Step notes on a two-helix minibinder against the ALIX V-shaped domain protein from rosids

The binder covers a long, helical face of the target where greasy side chains are ringed by charged ones. The target here is an ALIX V-shaped domain-containing protein from rosids, possibly one domain of it, with this sequence: MSILDRRPIESALPTLARPIMSLDANEDAIVGALKQSLRQLETLGAQRAGLEDMLKEMKRKDDILPKLMTSTGSYEDLFKKELSKYDPICEDIAQNIEAQEQLLMQIQNC

The covered surface has three neighborhoods. At one end, the target's L34, L38, L41 and L104 form a hydrophobic patch. In the middle, its L55, Y86, C90 and I93 sit among the charges of R48, E52, K56, K59 and E98. At the far end lie its I64, L68, F79 and L83, with Y75 and E76 nearby.

The binder is an 80-residue minibinder: two helices joined by a flexible loop. Helix 1 runs along the target's E98, A94, F79 and Y75, and helix 2 runs from L68 past K59 and R48 to L38. The starting design, which is the first baseline, reads: MPELAEEAEEDLRDFVDSASDELEELAKSIKPKEGGGTSSPEVLKKVAEFFQEIIETIIEMIEENDKPLAELFKEILEML

Folding the sequences together gives this model.
Amino acid sequence: MSILDRRPIESALPTLARPIMSLDANEDAIVGALKQSLRQLETLGAQRAGLEDMLKEMKRKDDILPKLMTSTGSYEDLFKKELSKYDPICEDIAQNIEAQEQLLMQIQNC
Amino acid sequence: MPELAEEAEEDLRDFVDSASDELEELAKSIKPKEGGGTSSPEVLKKVAEFFQEIIETIIEMIEENDKPLAELFKEILEML
């Protein structure tokens, strides 16, 4: 009886429904923009998860011990070289986080 | 919120710089001309383990930033 779903509410409160329709139209535009932002956040999250998986795989395959045992150069240079392998992936992750932060600020502003 | 991303990036950079400095000191301490300077397999194994711990810490720091941001996003959604 109460709501009568979608039909009866219109007959019960037609005048309020029109102002509410105006507010609902604005809310629909806001919800649409938020849904679009959600898809963008999901894309950023998926990209970041892939980059983090690449880090874990690189660490799993990384074995510095044989390189330490056969090094003819500086151990310091070896450490720097091995660490530098991770730098491009970490930089891509940092940029992804920055993009996510900017998108979250946009969502906060509606 | 640029502050949060900038802060996480700065923390990661600070850790990498500190770890690089410690690895440099370790490399100097295990060179053959220094008291324990033979490259014994046991010493090199500990060095390799330390390097792996550094990499693991970097990965954990990155994952930790991802989790708080995901939780905040869910709260915004539930307010809708």
């Amino acid at each position: 009886m109460s709501i009568l779903d979608r039909r009866p509410i219109e007959s019960a409160l037609p005048t309020l429904a029109r102002p509410i329709m105006s507010l609902d139209a604005n809310e629909d535009a806001i919800v649409g923009a938020l849904k679009q932002s959600l898809r963008q956040l999901e894309t950023l999250g998926a990209q970041r998860a892939g980059l983090e998986d690449m880090l874990k795989e690189m660490k799993r395959k990384d074995d510095i011990l044989p390189k330490l045992m056969t090094s003819t150069g500086s151990y310091e240079d070896l450490f720097k070289k091995e660490l530098s392998k991770y730098d491009p992936i970490c930089e891509d992750i940092a940029q992804n986080i920055e993009a996510q932060e900017q998108l979250l600020m946009q969502i906060q502003n509606c | 919120m640029p502050e949060l991303a900038e802060e996480a990036e700065e923390d990661l950079r600070d850790f990498v710089d500190s770890a690089s400095d410690e690895l440099e000191e370790l490399a100097k301490s295990i060179k053959p001309k220094e008291g324990g300077g033979t490259s014994s397999p046991e010493v090199l194994k500990k060095v390799a383990e330390f390097f792996q711990e550094i990499i693991e810490t970097i990965i954990e720091m990155i994952e930790e930033n991802d989790k708080p941001l995901a939780e905040l996003f869910k709260e915004i959604l539930e307010m809708l």

All structures and outcomes below are computed, the outcomes coming from how a model rates the interface; nothing has been measured, and whether any design really binds is unknown.

Step 1 makes three edits, A27V/I55F/E56D. In the baseline, A27 on helix 1 sits against the target's Y75, E76 and F79. On helix 2, I55 touches the target's K59 and Y86, and E56 forms a salt bridge with K59. Predicted binding is weaker, so the baseline stays. The model finds no reliable placement for the new side chains. Aspartate keeps the charge of E56 but is shorter, which may suit K59 less well; the three edits can't be separated.

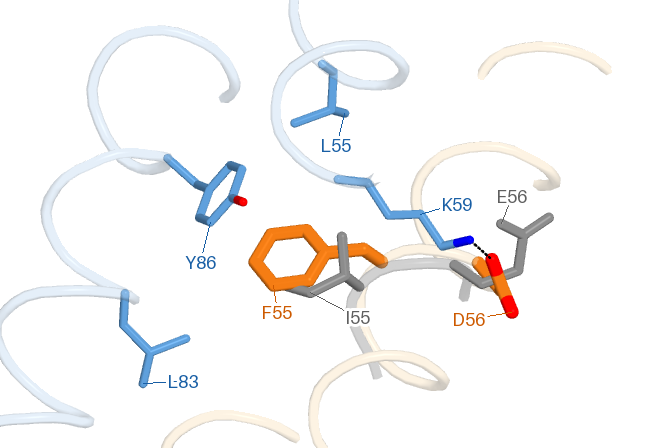
Close-up of I55F and E56D near the target's L55, K59, L83 and Y86, with the old side chains gray, the new ones orange and the target's residues blue. Here and below, any dashes link polar atoms that lie close in one sampled model; the text counts only contacts that most of the models share.

Step 2 tries L44F/L69Q on helix 2. L44 lies on the target's L68, M69 and Y75, while L69 rests on its Q100. The variant scores about level with the baseline, which is kept. F44 covers the same three target residues, and Q69 makes only slight contact with Q100 and E101. Probably this greasy patch can accept either leucine or an aromatic ring at 44.

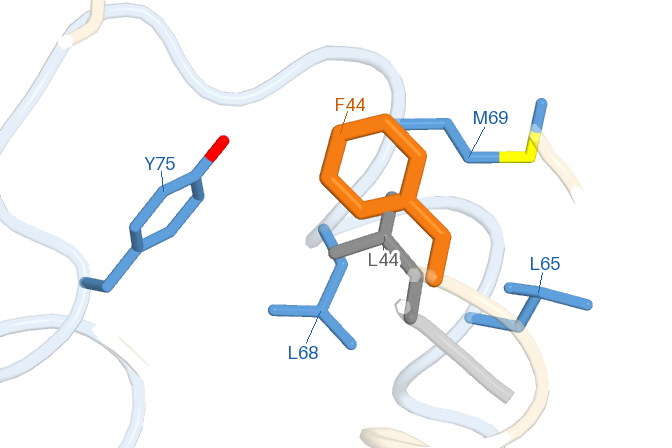
Close-up of L44F with the target's L65, L68, M69 and Y75.

Step 3 combines M1L/I62L/L69Q. M1, in the loop before helix 1, only grazes the target's E101 and Q108. I62 on helix 2 sits against its E52 and I93, and L69 again against Q100. The trio is predicted to weaken binding and is dropped. No dependable contacts can be read for the new residues. L69Q was close to neutral alongside a different partner in step 2, but that doesn't settle which edit matters here, and the contacts offer no explanation.

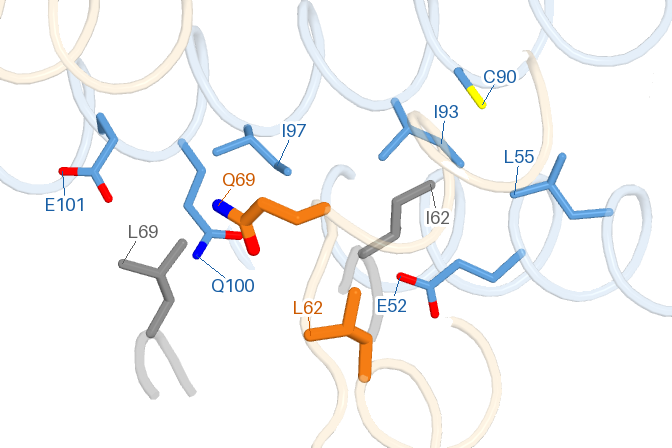
Close-up of I62L and L69Q, the variant laid onto the earlier design's pose, with the target's E52, L55, C90, I93, I97, Q100 and E101.

Step 4 edits neighbors on helix 2, F51G/Q52K. F51 fills a spot beside the target's I64, E82 and L83. Q52 hydrogen-bonds to K59 and to the backbone of D62. This pair scores below the baseline, which remains in place. The variant has no trustworthy modelled contacts. A likely reason is that glycine gives up all of the phenylalanine's bulk, while K52 would bring a positive charge toward the already positive K59.

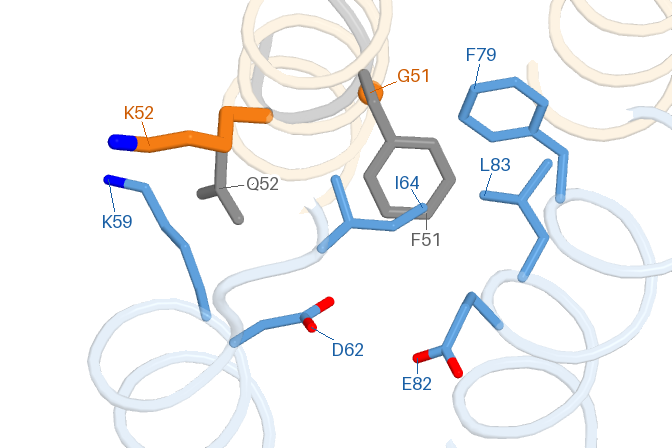
Close-up of F51G and Q52K with the target's K59, D62, I64, F79, E82 and L83.

Step 5 is P2A/I30E. P2, in the loop before helix 1, touches the target's M105; I30, near the end of helix 1, touches its Y75. The change is predicted to diminish binding, and the baseline is unchanged. Again the new contacts are unresolved. E30 puts a negative charge where a greasy side chain met Y75, with the target's acidic E76 next in sequence, so it may be the costlier edit, though the two were not tested apart.

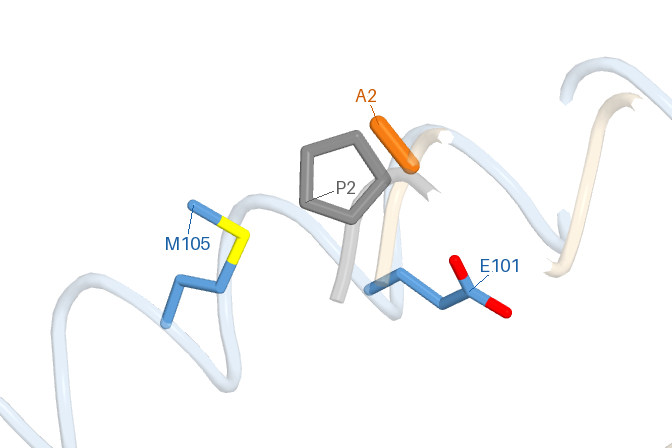
Close-up of P2A with the target's E101 and M105.

Step 6 brings A5Q/E9K/I55P. On helix 1, A5 touches the target's E101 and E9 touches A94; on helix 2, I55 touches K59 and Y86. Predicted binding is far stronger, and all three edits carry forward into a new baseline. Q5 stays on E101, K9 forms a salt bridge with E98, and P55 reaches L55 as well as K59 and Y86. The unedited L12 now meets C90 and I93. The opposite charges of K9 and E98 plausibly help, but the gain belongs to the set.

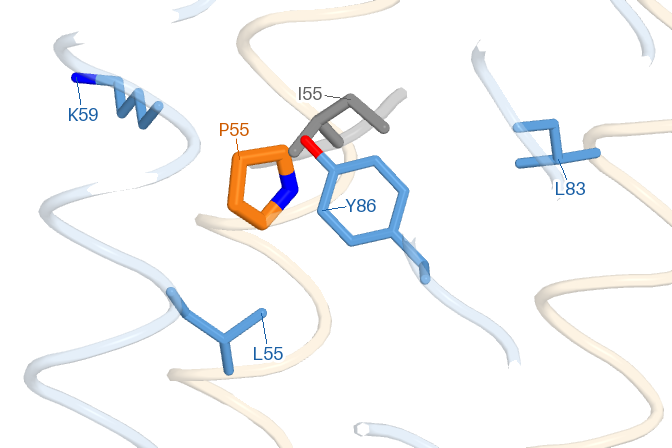
Close-up of I55P with the target's L55, K59, L83 and Y86.

Step 7 introduces two arginines, E24R/F51R. E24 on helix 1 sits close to the target's E76, a like charge, and F51 on helix 2 lies against I64, F79 and E82. The variant scores far below the baseline and is set aside. Neither arginine gets a reliable placement. Since E24R should, if anything, ease a repulsion, the loss of F51's greasy ring is the likelier problem, but this pair alone can't prove it.

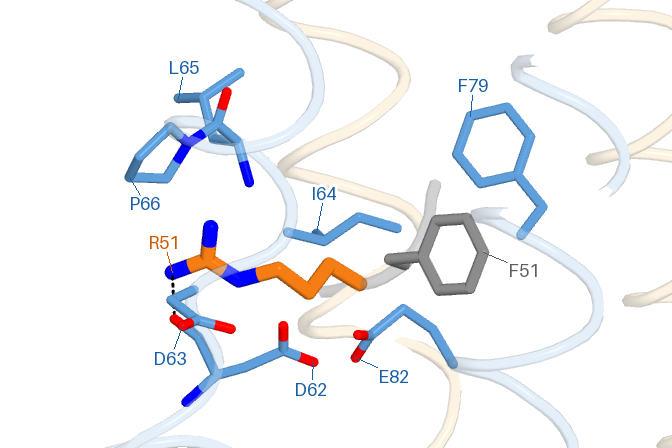
Close-up of F51R with the target's D62, D63, I64, L65, P66, F79 and E82.

Step 8 swaps greasy for greasy, L23I/F73L. L23 on helix 1 touches the target's F79 and L83, and F73 toward the end of helix 2 touches L38 and E42. The result is a large drop in predicted binding, and the baseline holds. Yet I23 keeps both of its contacts, and L73 meets L34, S37 and L38. The contacts don't explain so large a fall.

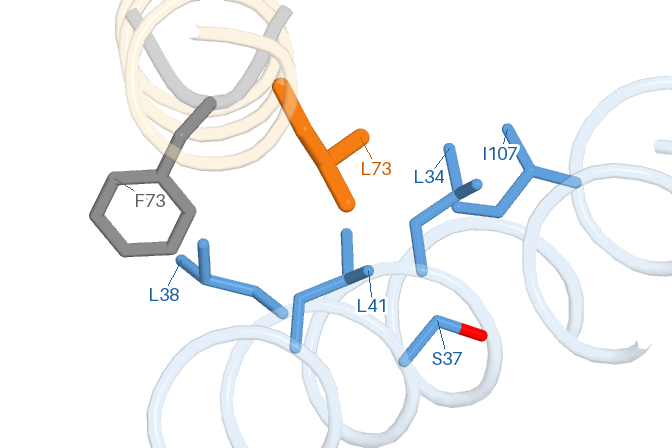
Close-up of F73L, the old binder laid onto the new pose, with the target's L34, S37, L38, L41 and I107.

Step 9 pairs L23K on helix 1 with E63D on helix 2. L23 still sits on the target's F79 and L83, and E63 lies near E52, a like charge. These edits are predicted to weaken binding greatly, so neither is kept. K23 still touches F79 and L83, and D63 remains near E52. Elsewhere, A27 loses Y75 and E76. A charged lysine is probably a poor match for the greasy F79 and L83, whatever E63D adds.

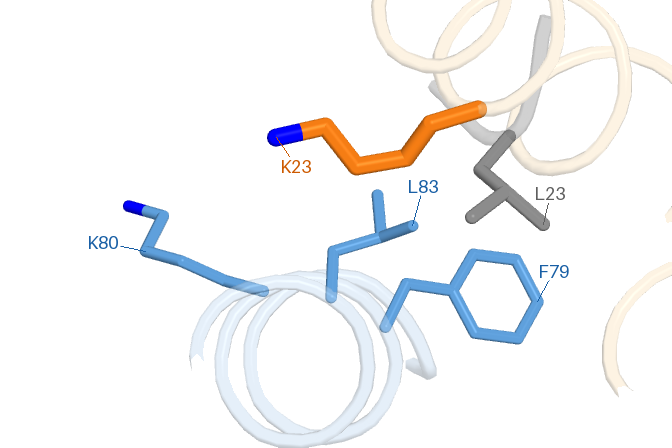
Close-up of L23K with the target's F79, K80 and L83.

Step 10 applies L4R/K9D/D66P. L4, near the start of helix 1, has no lasting target contact. K9 pairs with the target's E98, and D66 on helix 2 forms a salt bridge with R48 while lying near the like-charged E52. Predicted binding is much weaker, and the baseline stands. D9 now lies near the target's E91, another acid, and P66 has only a backbone hydrogen bond to Q100. The loss of two opposite-charge pairs is a reasonable explanation, with R4 still touching nothing steadily.

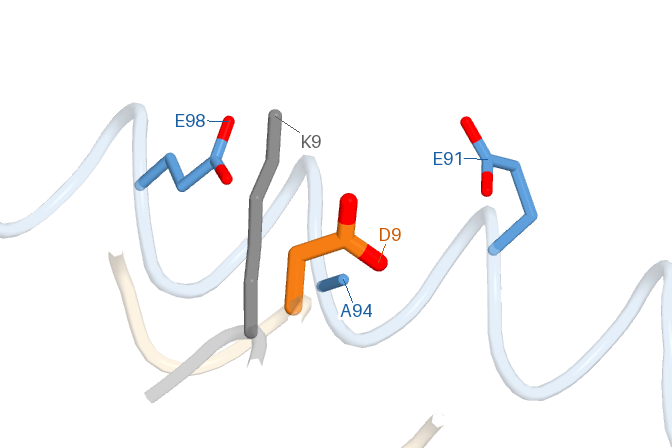
Close-up of K9D with the target's E91, A94 and E98.

Step 11 edits helix 2 twice, I58L/F73K. I58 touches the target's L55, and F73 touches L38 and E42. The pair scores above the baseline and replaces it. L58 now meets L55, Y86, C90 and I93, while K73 keeps only L38. On helix 1, A8 gains I97. The wider greasy contact of L58 probably contributes, but the share owed to K73 is unknown.

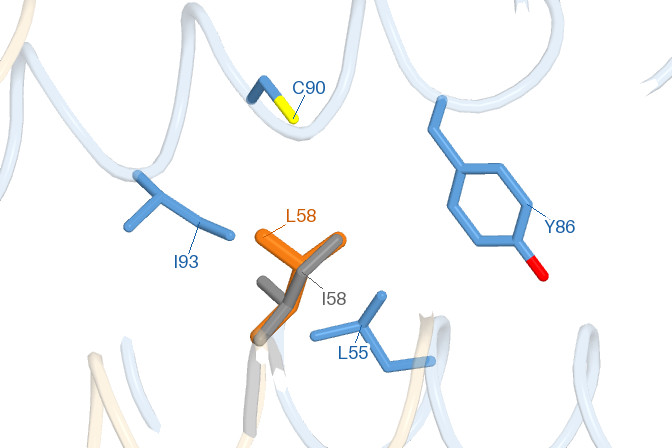
Close-up of I58L with the target's L55, Y86, C90 and I93.

Step 12 returns to helix 1 with E24M/L26I. E24 is near the like-charged E76 of the target, and L26 just grazes F79. Predicted binding hardly moves, and the baseline is retained. M24 touches E76, F79 and K80, while I26 has no steady contact. Removing a like-charge approach and adding greasy contact might be expected to help, so the contacts leave the flat result unexplained.

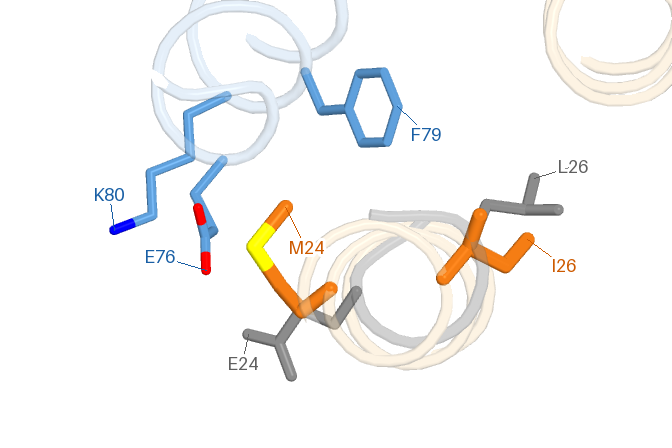
Close-up of E24M and L26I with the target's E76, F79 and K80.

Step 13 changes three helix 2 positions, P55I/L58G/E63K. P55 touches the target's L55, K59 and Y86; L58 touches L55, Y86, C90 and I93; E63 sits near E52. The triple is predicted to diminish binding severely and goes no further. I55 keeps K59 and Y86, G58 touches nothing steadily, and K63 now lies near K56, a like charge. Glycine's lack of a side chain probably costs much of the greasy contact in the middle, though the other two edits may share the blame.

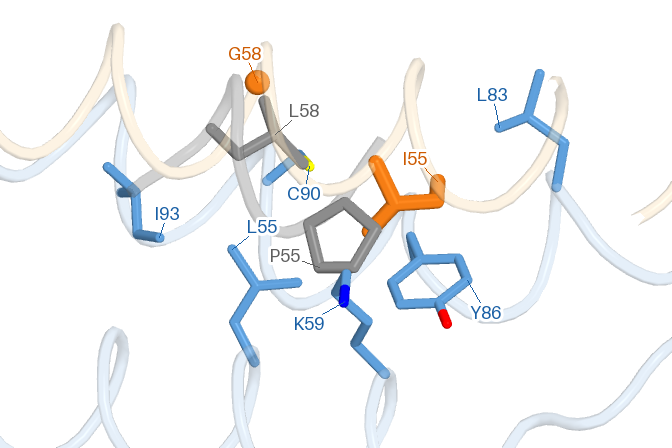
Close-up of P55I and L58G with the target's L55, K59, L83, Y86, C90 and I93.

Step 14 tests K9L/L69M. K9 on helix 1 touches the target's A94 and E98, and L69 on helix 2 touches Q100. The score is about the same, and the baseline remains. L9 holds A94 but drops E98, whereas M69 spreads over L41, L44, G45, R48 and Q100. One edit's gain may offset the other's loss, but that is only a guess.

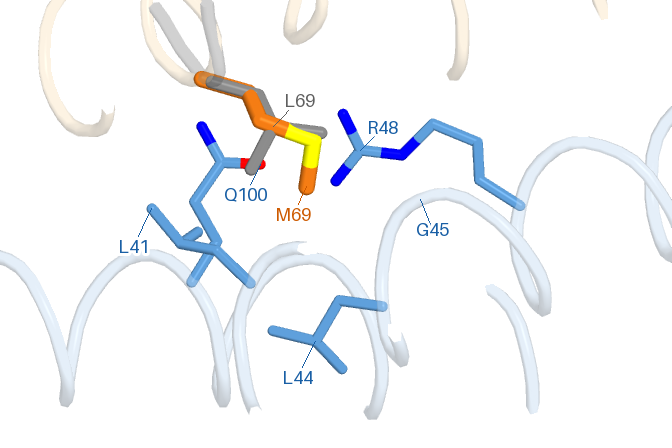
Close-up of L69M with the target's L41, L44, G45, R48 and Q100.

Step 15 is A8R/I59W/L72M. A8 on helix 1 fits against the target's A94 and I97. On helix 2, I59 touches L55, and L72 touches L41, L103, L104 and I107. The combination is predicted to weaken binding, leaving the baseline as it was. R8 has no steady contact, M72 keeps only L41 and L104, and W59 gains E52 and K56. The large, charged R8 may simply not suit a place held by a small alanine.

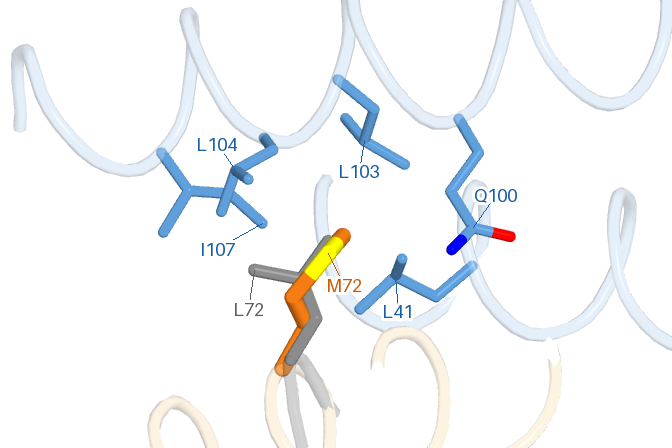
Close-up of L72M with the target's L41, Q100, L103, L104 and I107.

Step 16 makes K9S/I30M/F51R. K9 touches the target's A94 and E98, I30 touches Y75, and F51 sits against I64, F79 and E82. Predicted binding falls far below the baseline, which is kept. S9 hydrogen-bonds to E98 and M30 stays on Y75. R51 forms a salt bridge with D62 and still touches I64, but leaves F79 and E82. F51R is the edit shared with step 7, also a large loss, so the new charge pair probably doesn't repay the lost aromatic contact.

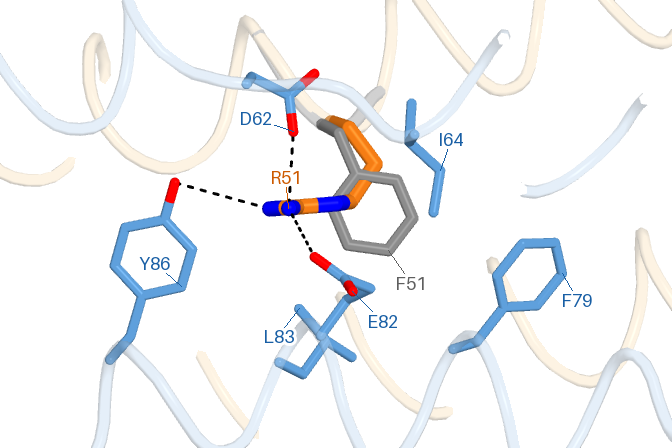
Close-up of F51R with the target's D62, I64, F79, E82, L83 and Y86.

Step 17 joins L44F/I62L, two edits seen earlier with other partners. In the current baseline, L44 touches only the target's L68, and I62 touches R48, E52 and I93. The variant is predicted to strengthen binding and becomes the baseline. F44 meets L68, M69 and Y75, and L62 adds L51 to its earlier contacts. More greasy contact at both places is the likely reason, without showing which edit matters more.

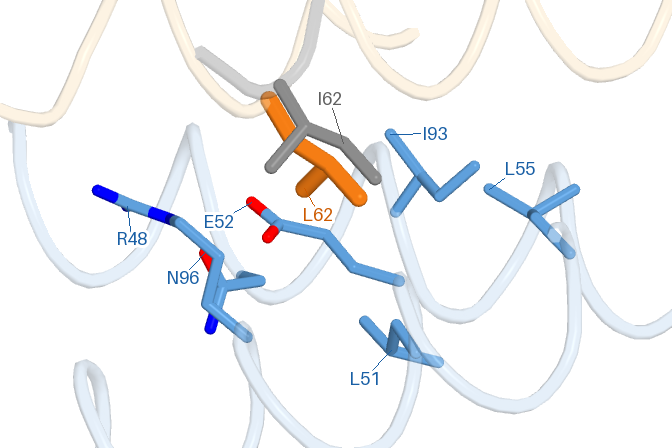
Close-up of I62L with the target's R48, L51, E52, L55, I93 and N96.

Step 18 applies A19L/L72I. A19 on helix 1 touches the target's L83, and L72 on helix 2 touches L41 and L104. Predicted binding is weaker, and the edits are not kept. L19 has no steady target contact, while I72 holds L41 and L104 and adds Q100. Elsewhere, the salt bridge from K31 to E76 disappears. The bigger side chain at 19 may be a poor fit, but L72I isn't cleared.

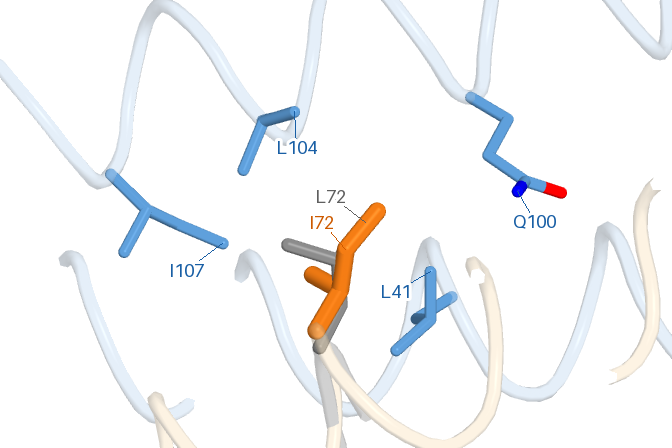
Close-up of L72I with the target's L41, Q100, L104 and I107.

The overall best is therefore the step 17 design, predicted to bind far more strongly than the start. It carries A5Q, E9K, L44F, I55P, I58L, I62L and F73K: MPELQEEAKEDLRDFVDSASDELEELAKSIKPKEGGGTSSPEVFKKVAEFFQEIPETLIEMLEENDKPLAELKKEILEML

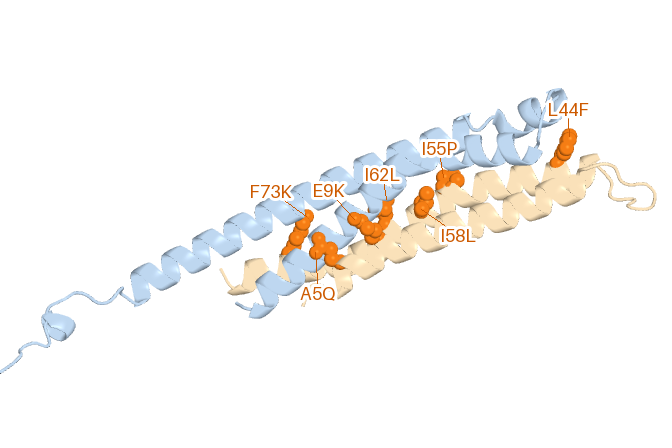
The whole final complex, with the target pale blue, the binder pale orange and the side chains that differ from the start shown as orange spheres.

Taken together, the predictions favor a binder that meets this target with greasy side chains along both helices and places charges only where they find an opposite partner. At 51, keep phenylalanine against the target's I64 and F79: glycine and arginine both came with losses, arginine twice. At 23, keep leucine by F79 and L83; isoleucine and lysine each came with a large drop, though never alone. At 58 and 62, leucine suits the stretch from L55 to I93, and glycine at 58 looks costly. At 44, leucine and phenylalanine both serve, with phenylalanine part of the best design.

For charges, a lysine at 9 suits E98. Leucine there was tolerated beside L69M, while aspartate came with a large loss. E56 facing K59 and D66 facing R48 look worth keeping, on the evidence of one mixed trial each. Proline at 55 belongs to the best design, and lysine at 73 is accepted near L38 and E42, but neither was isolated. Small alanines at 8 and 19 seem safer than bulky replacements.

What to avoid, then, is an acid near E91 and E98, a lysine facing K56 or K59, and a charge or a gap where the greasy contacts lie. Most edits were tested in company, so these remain leanings of the predictions, not proven rules.